Interviewer: The starting design is an 82-residue helical minibinder against the pilus assembly protein CpaE from Actinomycetes, possibly a single domain of it.

Target: MLVAAARQLRRLGVRWDPRPGDRFVVDQPEMADSVFWVSDFTIDVHEYGAEQILGFNGTTEWALDSVTLSDCVWLPREDQLRELLGARLVRLERAGDGWAVVTQIEGAETTTVGGDVETAYAQALLTALG

Starting binder: PSIDEVLERIEALAKEATSESLREAERLIIDATEALRDDDEIAAEFLKKAIEILEKSSDEDFQILRANVKFGYLLTLRKMRQ

In silico complex, binder last:
């Protein structure tokens, strides 16, 4: 669920500036079912020509030991989703067994629901950007 | 960071590990990192063994380490297939 929403956010122009602790998925065969984390010692961001790449263990053979940032899908954390919503965010509240996020878009309140907080925030952001 | 800096950081984590199994996994990661200089098949073997150990652990503090080892393993397999 969150991965599908994250792909939509990327399509809507949400850009990723990778930092340690960020989660991502690689849209390539054999890797698409795994979640990875940027860290300061084993997966790191490097500049390679005009591109950014995510590489393992600091090797110099980046084309064979890395993925291009454009092949990655950032999975924002709850706090990052709140920052992306910014001033649009009015409140988070419990809704039955799930969560409701209330946003203000062009002066009107909109409510989105999800089974967990990240899903509710992600759906709210998709509505606001869509 | 350079390979040597990565190895130093992994060795520091191994020194702080609270279980023998996790120390073994970290030593395998060190061995794999060294092997990537010369022999991708040996590196993949070390990474696979490290993954097997890490997947048996319930310690959530090593979630990132497990993911990073899997990332390196999958990239190594991709490199070998080219």

How does it sit?

Designer: Binder helix 4 lies across the target's strands and loops, meeting target W37, M31, F36, F56 and D65, with smaller contributions from the other helices. Every structure and binding effect here is a computed prediction, not a measurement.

Interviewer: All changes are in the binder. F71 sits among target F24, M31, F36, I43, L54, F56 and V67. Is F71->W a predicted upgrade?

Designer: No, it's a downgrade, with no reliable placement on the target. Tryptophan may be too bulky for this hydrophobic pocket. The start remains the working design.

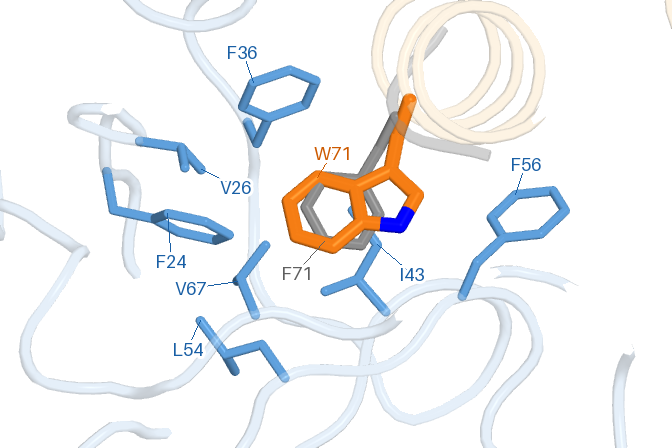
F71->W near target F24, F36 and F56, with the old side chain gray, the new one orange and target residues blue. Throughout, dashed lines are the polar contacts of just the one model drawn; only those that persist from model to model count as bonds in the text.

Interviewer: A43, in helix 3, has no steady target contact. What happens to predicted binding with A43->R?

Designer: It improves greatly, and this becomes the working design. R43 only grazes target D65, though their opposite charges may help. Binder R23 and E26 gain contact with target F41, while binder V6, L13 and Q63 lose contacts, suggesting a shift toward helix 2.

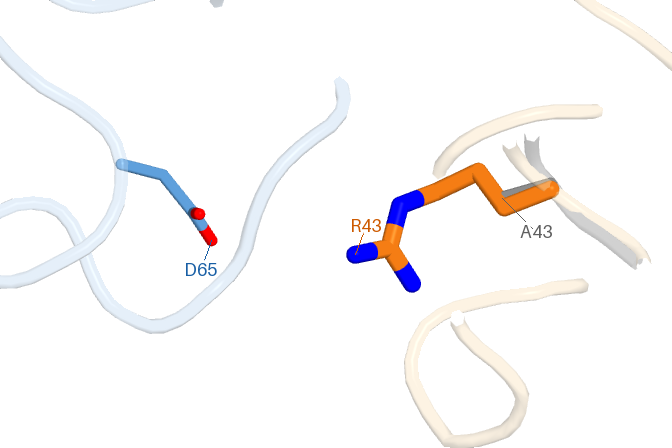
A43->R beside target D65.

Interviewer: In helix 4, V69 and G72 brush target F56, and F71 fills the pocket. Should V69->F, F71->I and G72->M together bind worse?

Designer: Yes, far worse in the prediction, which finds no dependable pose. Losing the ring and crowding its neighbours could both contribute.

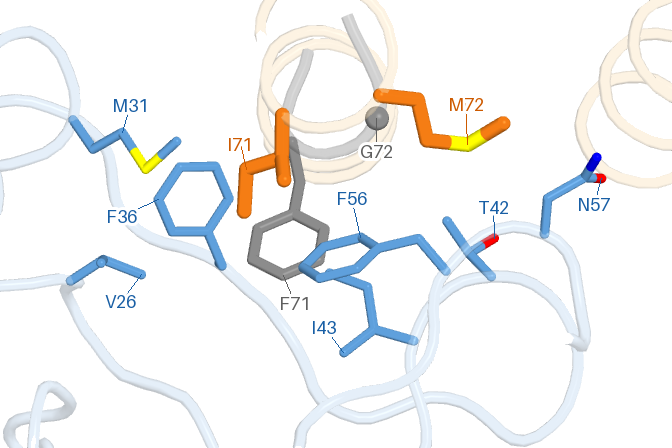
F71->I and G72->M near target F36, I43 and F56.

Interviewer: A67 touches target W37, L75 meets target M31, D65 and S66, and R78 hydrogen-bonds to target Q28 and the backbone of target L64 and S66. Is predicted binding worse or better with A67->W, L75->N and R78->A?

Designer: Much worse, and the docking becomes uncertain. Lost packing, lost hydrogen bonds or added bulk could each be responsible.

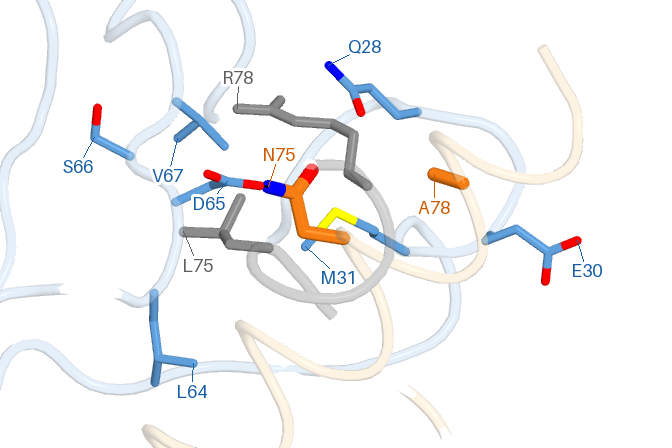
L75->N and R78->A near target Q28, M31 and S66.

Interviewer: In helix 2, R27 touches target F41, T33 meets target F56 and G58, and E34 shares a backbone hydrogen bond with that glycine. Good or bad for predicted binding: R27->E, T33->A and E34->S?

Designer: Good, and all three join the working design. E27 still touches target F41, A33 only skims target F56, and S34 bonds to the target G58 backbone. Binder R43 gains a salt bridge with target D65, which may outweigh losses elsewhere, including binder K79's bridge to target E61. No single change can take the credit.

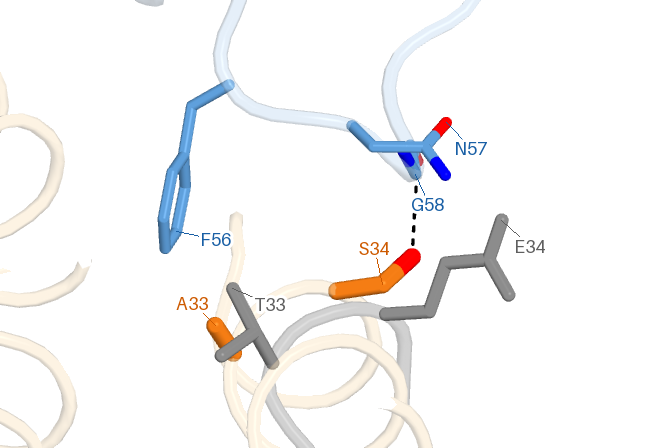
E34->S and T33->A near target F56, N57 and G58.

Interviewer: G72 lightly touches target F56. Is G72->I a predicted upgrade over this working design?

Designer: No, it's a downgrade. Isoleucine does rest against target F56, but an added contact need not help. Glycine's lack of a side chain may let the helix sit closer.

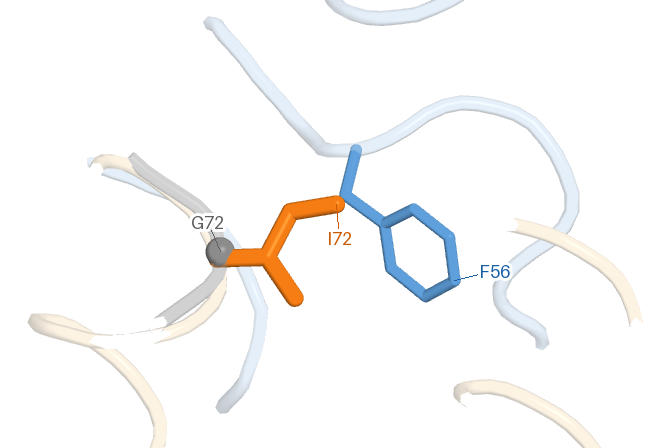
G72->I beside target F56.

Interviewer: Binder loop residue R37 has no steady partner, and G72 grazes target F56. N68 touches target I43 and hydrogen-bonds to target T42 and the target W37 backbone. What happens with R37->W, N68->L and G72->N?

Designer: Predicted binding gets much weaker, without a trustworthy pose. Leucine's side chain cannot make asparagine's hydrogen bonds, which is one plausible cause.

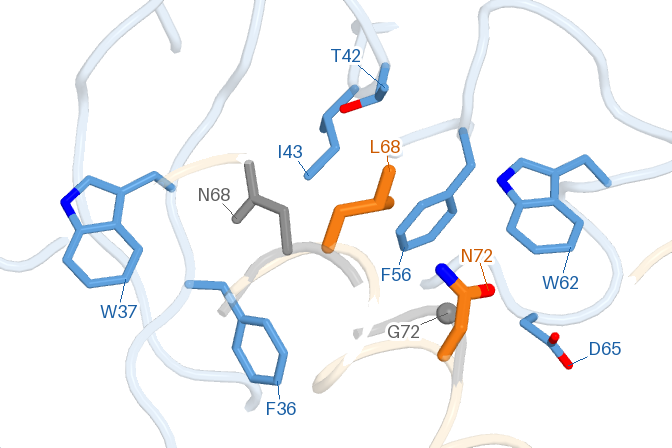
N68->L and G72->N near target W37, T42 and F56.

Interviewer: I30 lies against target F41, T42, F56 and N57, with F71 in the pocket and G72 beside target F56. Should I30->H, F71->Y and G72->W bind worse?

Designer: Yes, the prediction is far worse. H30 keeps only target F41, and W72 leans on target F56. Y71 bonds to the target L54 backbone but loses target I43, F56 and V67. The new hydrogen bond apparently cannot repay the lost hydrophobic packing.

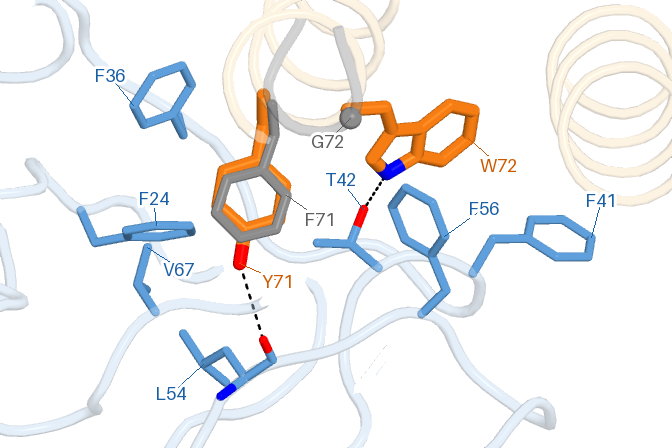
F71->Y and G72->W near target F36, L54 and F56.

Interviewer: E27 touches target F41, L65 brushes target T42, and F71 occupies the pocket. Is predicted binding worse or better with E27->R, L65->G and F71->Y?

Designer: Far worse, with no convincing placement. Earlier working designs carried R27, so suspicion falls more on tyrosine's buried hydroxyl or on glycine loosening helix 4.

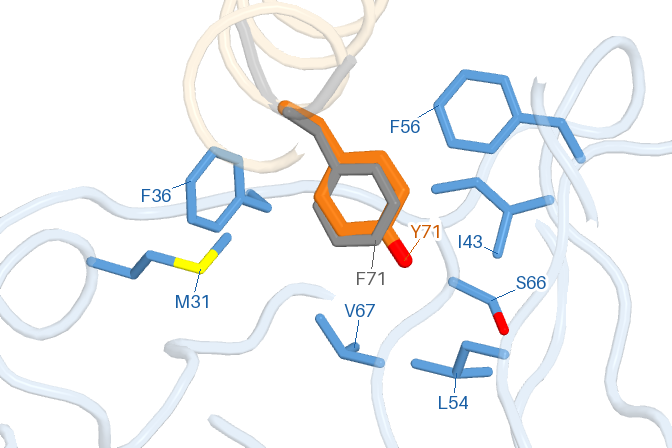
F71->Y near target F36, I43 and F56.

Interviewer: F71's neighbours include the rings of target F24, F36 and F56. Good or bad for predicted binding: F71->I alone?

Designer: Very bad, and the binder finds no reliable seat. Being hydrophobic seems insufficient here, as a shorter, branched side chain probably cannot fill the space of a flat ring.

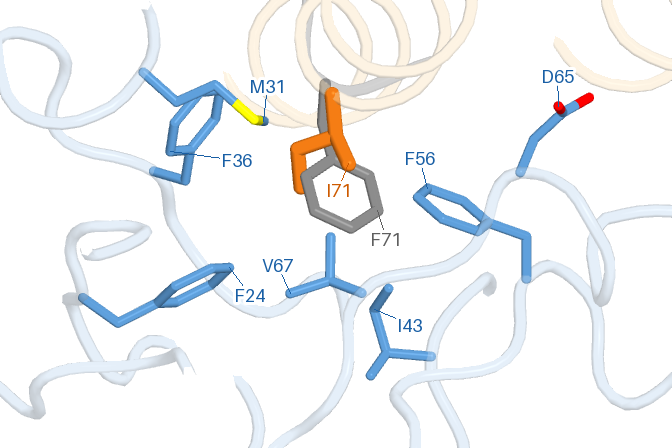
F71->I near target F24, F36 and F56.

Interviewer: I30 covers the patch around target F41, N68 bonds to target W37 and T42, and F71 holds the pocket. Are I30->L, N68->D and F71->L a predicted upgrade?

Designer: No, a large downgrade, leaving the pose unresolved. These changes look conservative, but they remove a ring and put a charge in the interface, and either could be costly.

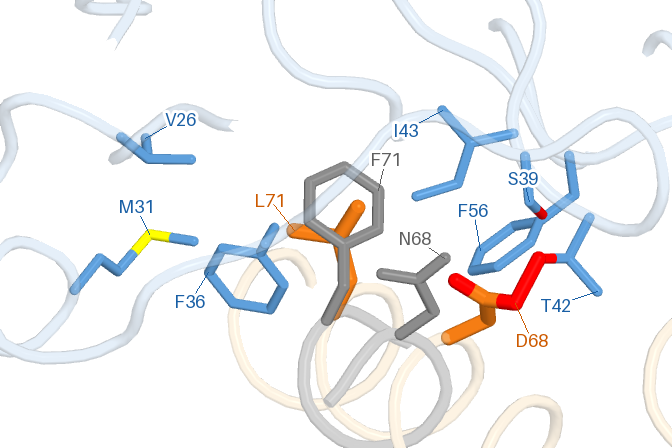
F71->L and N68->D near target F36, T42 and I43.

Interviewer: E26 and I30 both touch target F41 and T42, while R78 bonds to target Q28 and the backbone of target A63 and S66. What happens with E26->S, I30->Q and R78->N?

Designer: Predicted binding weakens sharply. S26 and Q30 bond to the target F41 backbone, but Q30 misses target F56, N78 only skims the loop around target E30, and binder R23 loses its salt bridge to target D40. The lost reach and packing probably outweigh the new bonds.

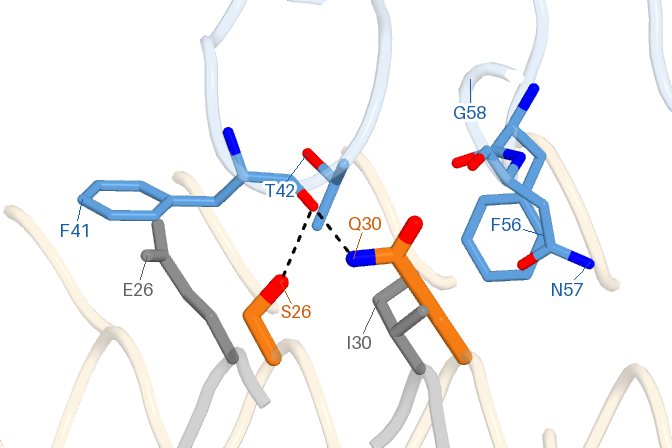
I30->Q and E26->S near target F41, T42 and N57.

Interviewer: Binder S34 bonds to the target G58 backbone, while D4 and R66 lack steady partners. Should D4->E, S34->G and R66->A bind worse?

Designer: No, they are predicted to bind about the same. None of the new residues holds a target contact, so the serine's bond looks dispensable. The working design stays as it is.

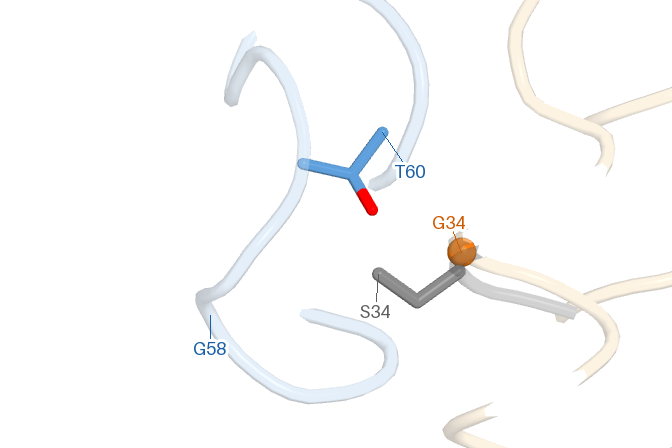
S34->G near target G58 and T60.

Interviewer: Take that same serine, bonded to target G58. Is predicted binding worse or better with S34->R?

Designer: Neither, so serine stays. Arginine bonds to the target N57 backbone and rests on target G58, apparently an even trade at a tolerant position.

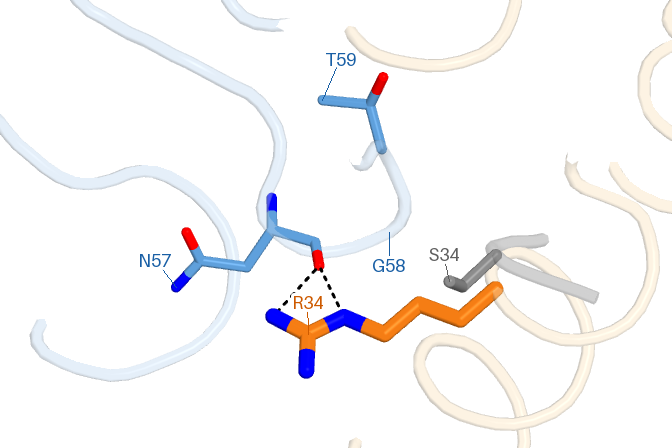
S34->R near target N57, G58 and T59.

Interviewer: Binder R37 makes no lasting contact from its loop. Good or bad for predicted binding: R37->E?

Designer: Neither good nor bad, and it isn't kept. Glutamate hydrogen-bonds to target T59 and T60, but repulsion from nearby target E61 may cancel the benefit.

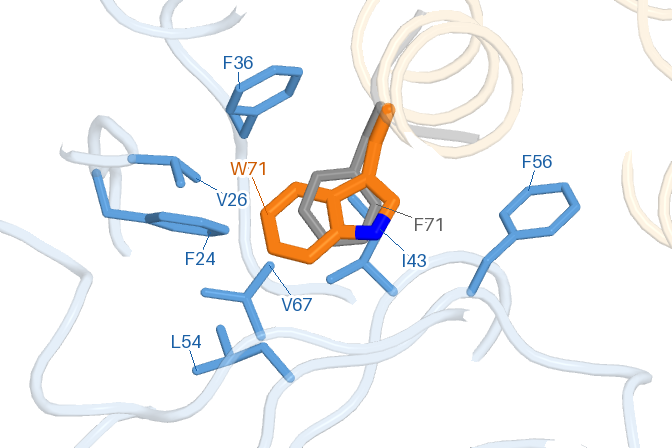
F71->W near target F24, F36 and F56.

Interviewer: That tryptophan change belongs to a trial that comes just before R37->E. I64 touches target W37, F71 fills the pocket, and R78 bonds to target Q28, A63 and S66. Are I64->N, F71->W and R78->F a predicted upgrade?

Designer: No, a large downgrade, with no secure placement. Tryptophan already hurts alone, and losing isoleucine's packing and arginine's hydrogen bonds may add to that. So R37->E, which follows it, is compared with the same working design.

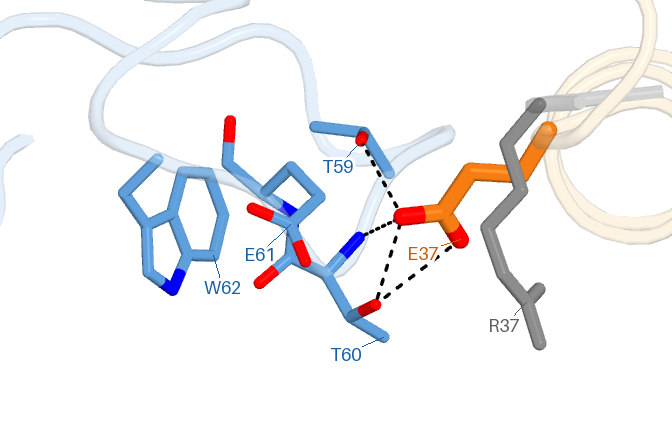
R37->E near target T59, T60 and E61.

Interviewer: N68 hydrogen-bonds to target T42 and the target W37 backbone. What happens with N68->L alone?

Designer: Predicted binding gets much weaker. Leucine fits against target W37, S39, T42 and I43, but the hydrogen bonds vanish, as do binder I64's contact with target W37 and binder R23's salt bridge. This spot seems to need a polar partner.

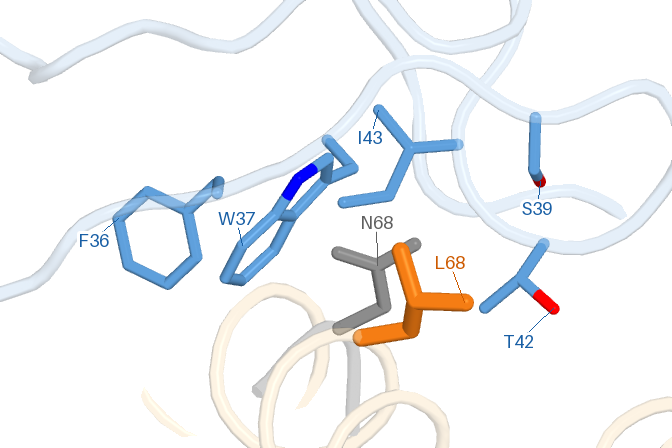
N68->L near target W37, S39, T42 and I43.

Interviewer: D4, in helix 1, has no steady contact with the target. Should D4->E alone bind worse?

Designer: No, the prediction is about the same, and it isn't carried forward. Glutamate keeps the charge and also finds no partner, so little effect is expected.

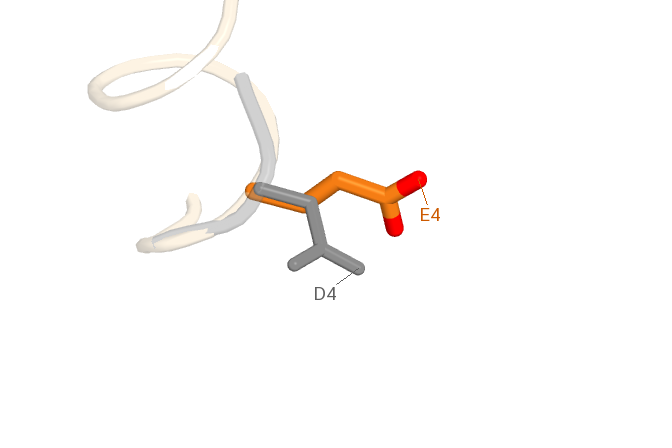
D4->E, with no target residue close enough to draw.

Interviewer: R23 forms a salt bridge with target D40, while I3 and R37 have no steady contacts. Is predicted binding worse or better with I3->V, R23->E and R37->E?

Designer: Neither, so the working design stands. The bridge goes, along with some packing against target F41. Binder E37 bonds to target T60 near the like charge of target E61, and binder R78 gains a bond to the target L64 backbone. Gains and losses may balance.

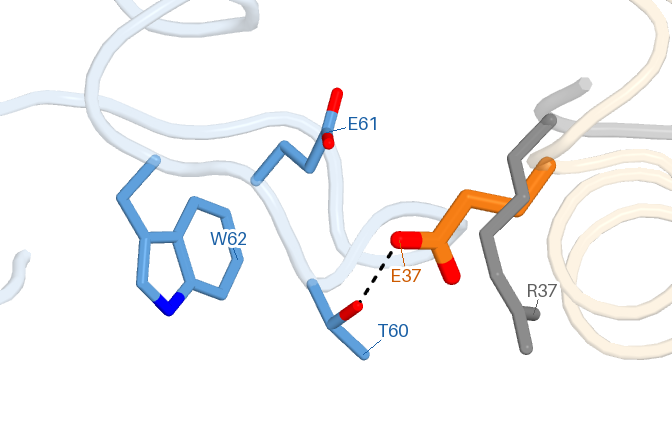
R37->E near target T60, E61 and W62.

Interviewer: Which design comes out best overall?

Designer: The one carrying A43->R, R27->E, T33->A and E34->S. It is predicted to bind far better than the start, with a confidently modelled interface.

Final binder: PSIDEVLERIEALAKEATSESLREAEELIIDAASALRDDDEIRAEFLKKAIEILEKSSDEDFQILRANVKFGYLLTLRKMRQ

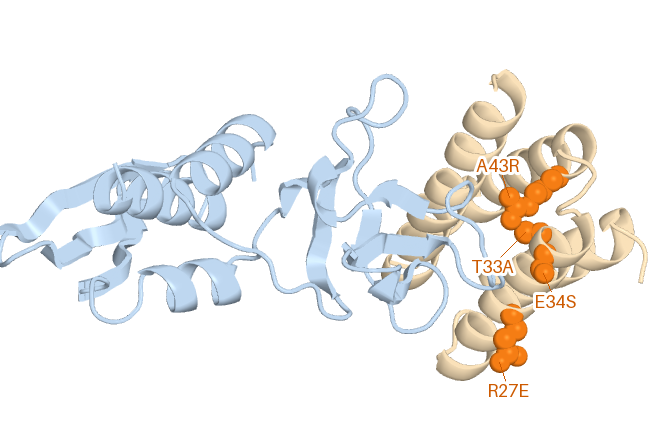
The final complex, with the target pale blue, the binder pale orange and side chains that differ from the start as orange spheres.

Interviewer: What does this target want from a binder?

Designer: The predictions favor a closely fitted helix 4, with phenylalanine at 71 in the hydrophobic pocket, asparagine at 68 bonding to target W37 and T42, and glycine at 72 beside target F56. They also favor arginine at 43 near target D65, and E27, A33 and S34 as a group. Binder I30, L75 and R78 look worth keeping, though they change only alongside other positions.

Binder positions 4, 34 and 37 appear tolerant, and new hydrogen bonds at 34 or 37 bring no predicted gain. The predictions argue against enlarging, shrinking or adding polarity to the ring at 71, adding bulk at 72, and trading the hydrogen bonds at 68 for hydrophobic contact.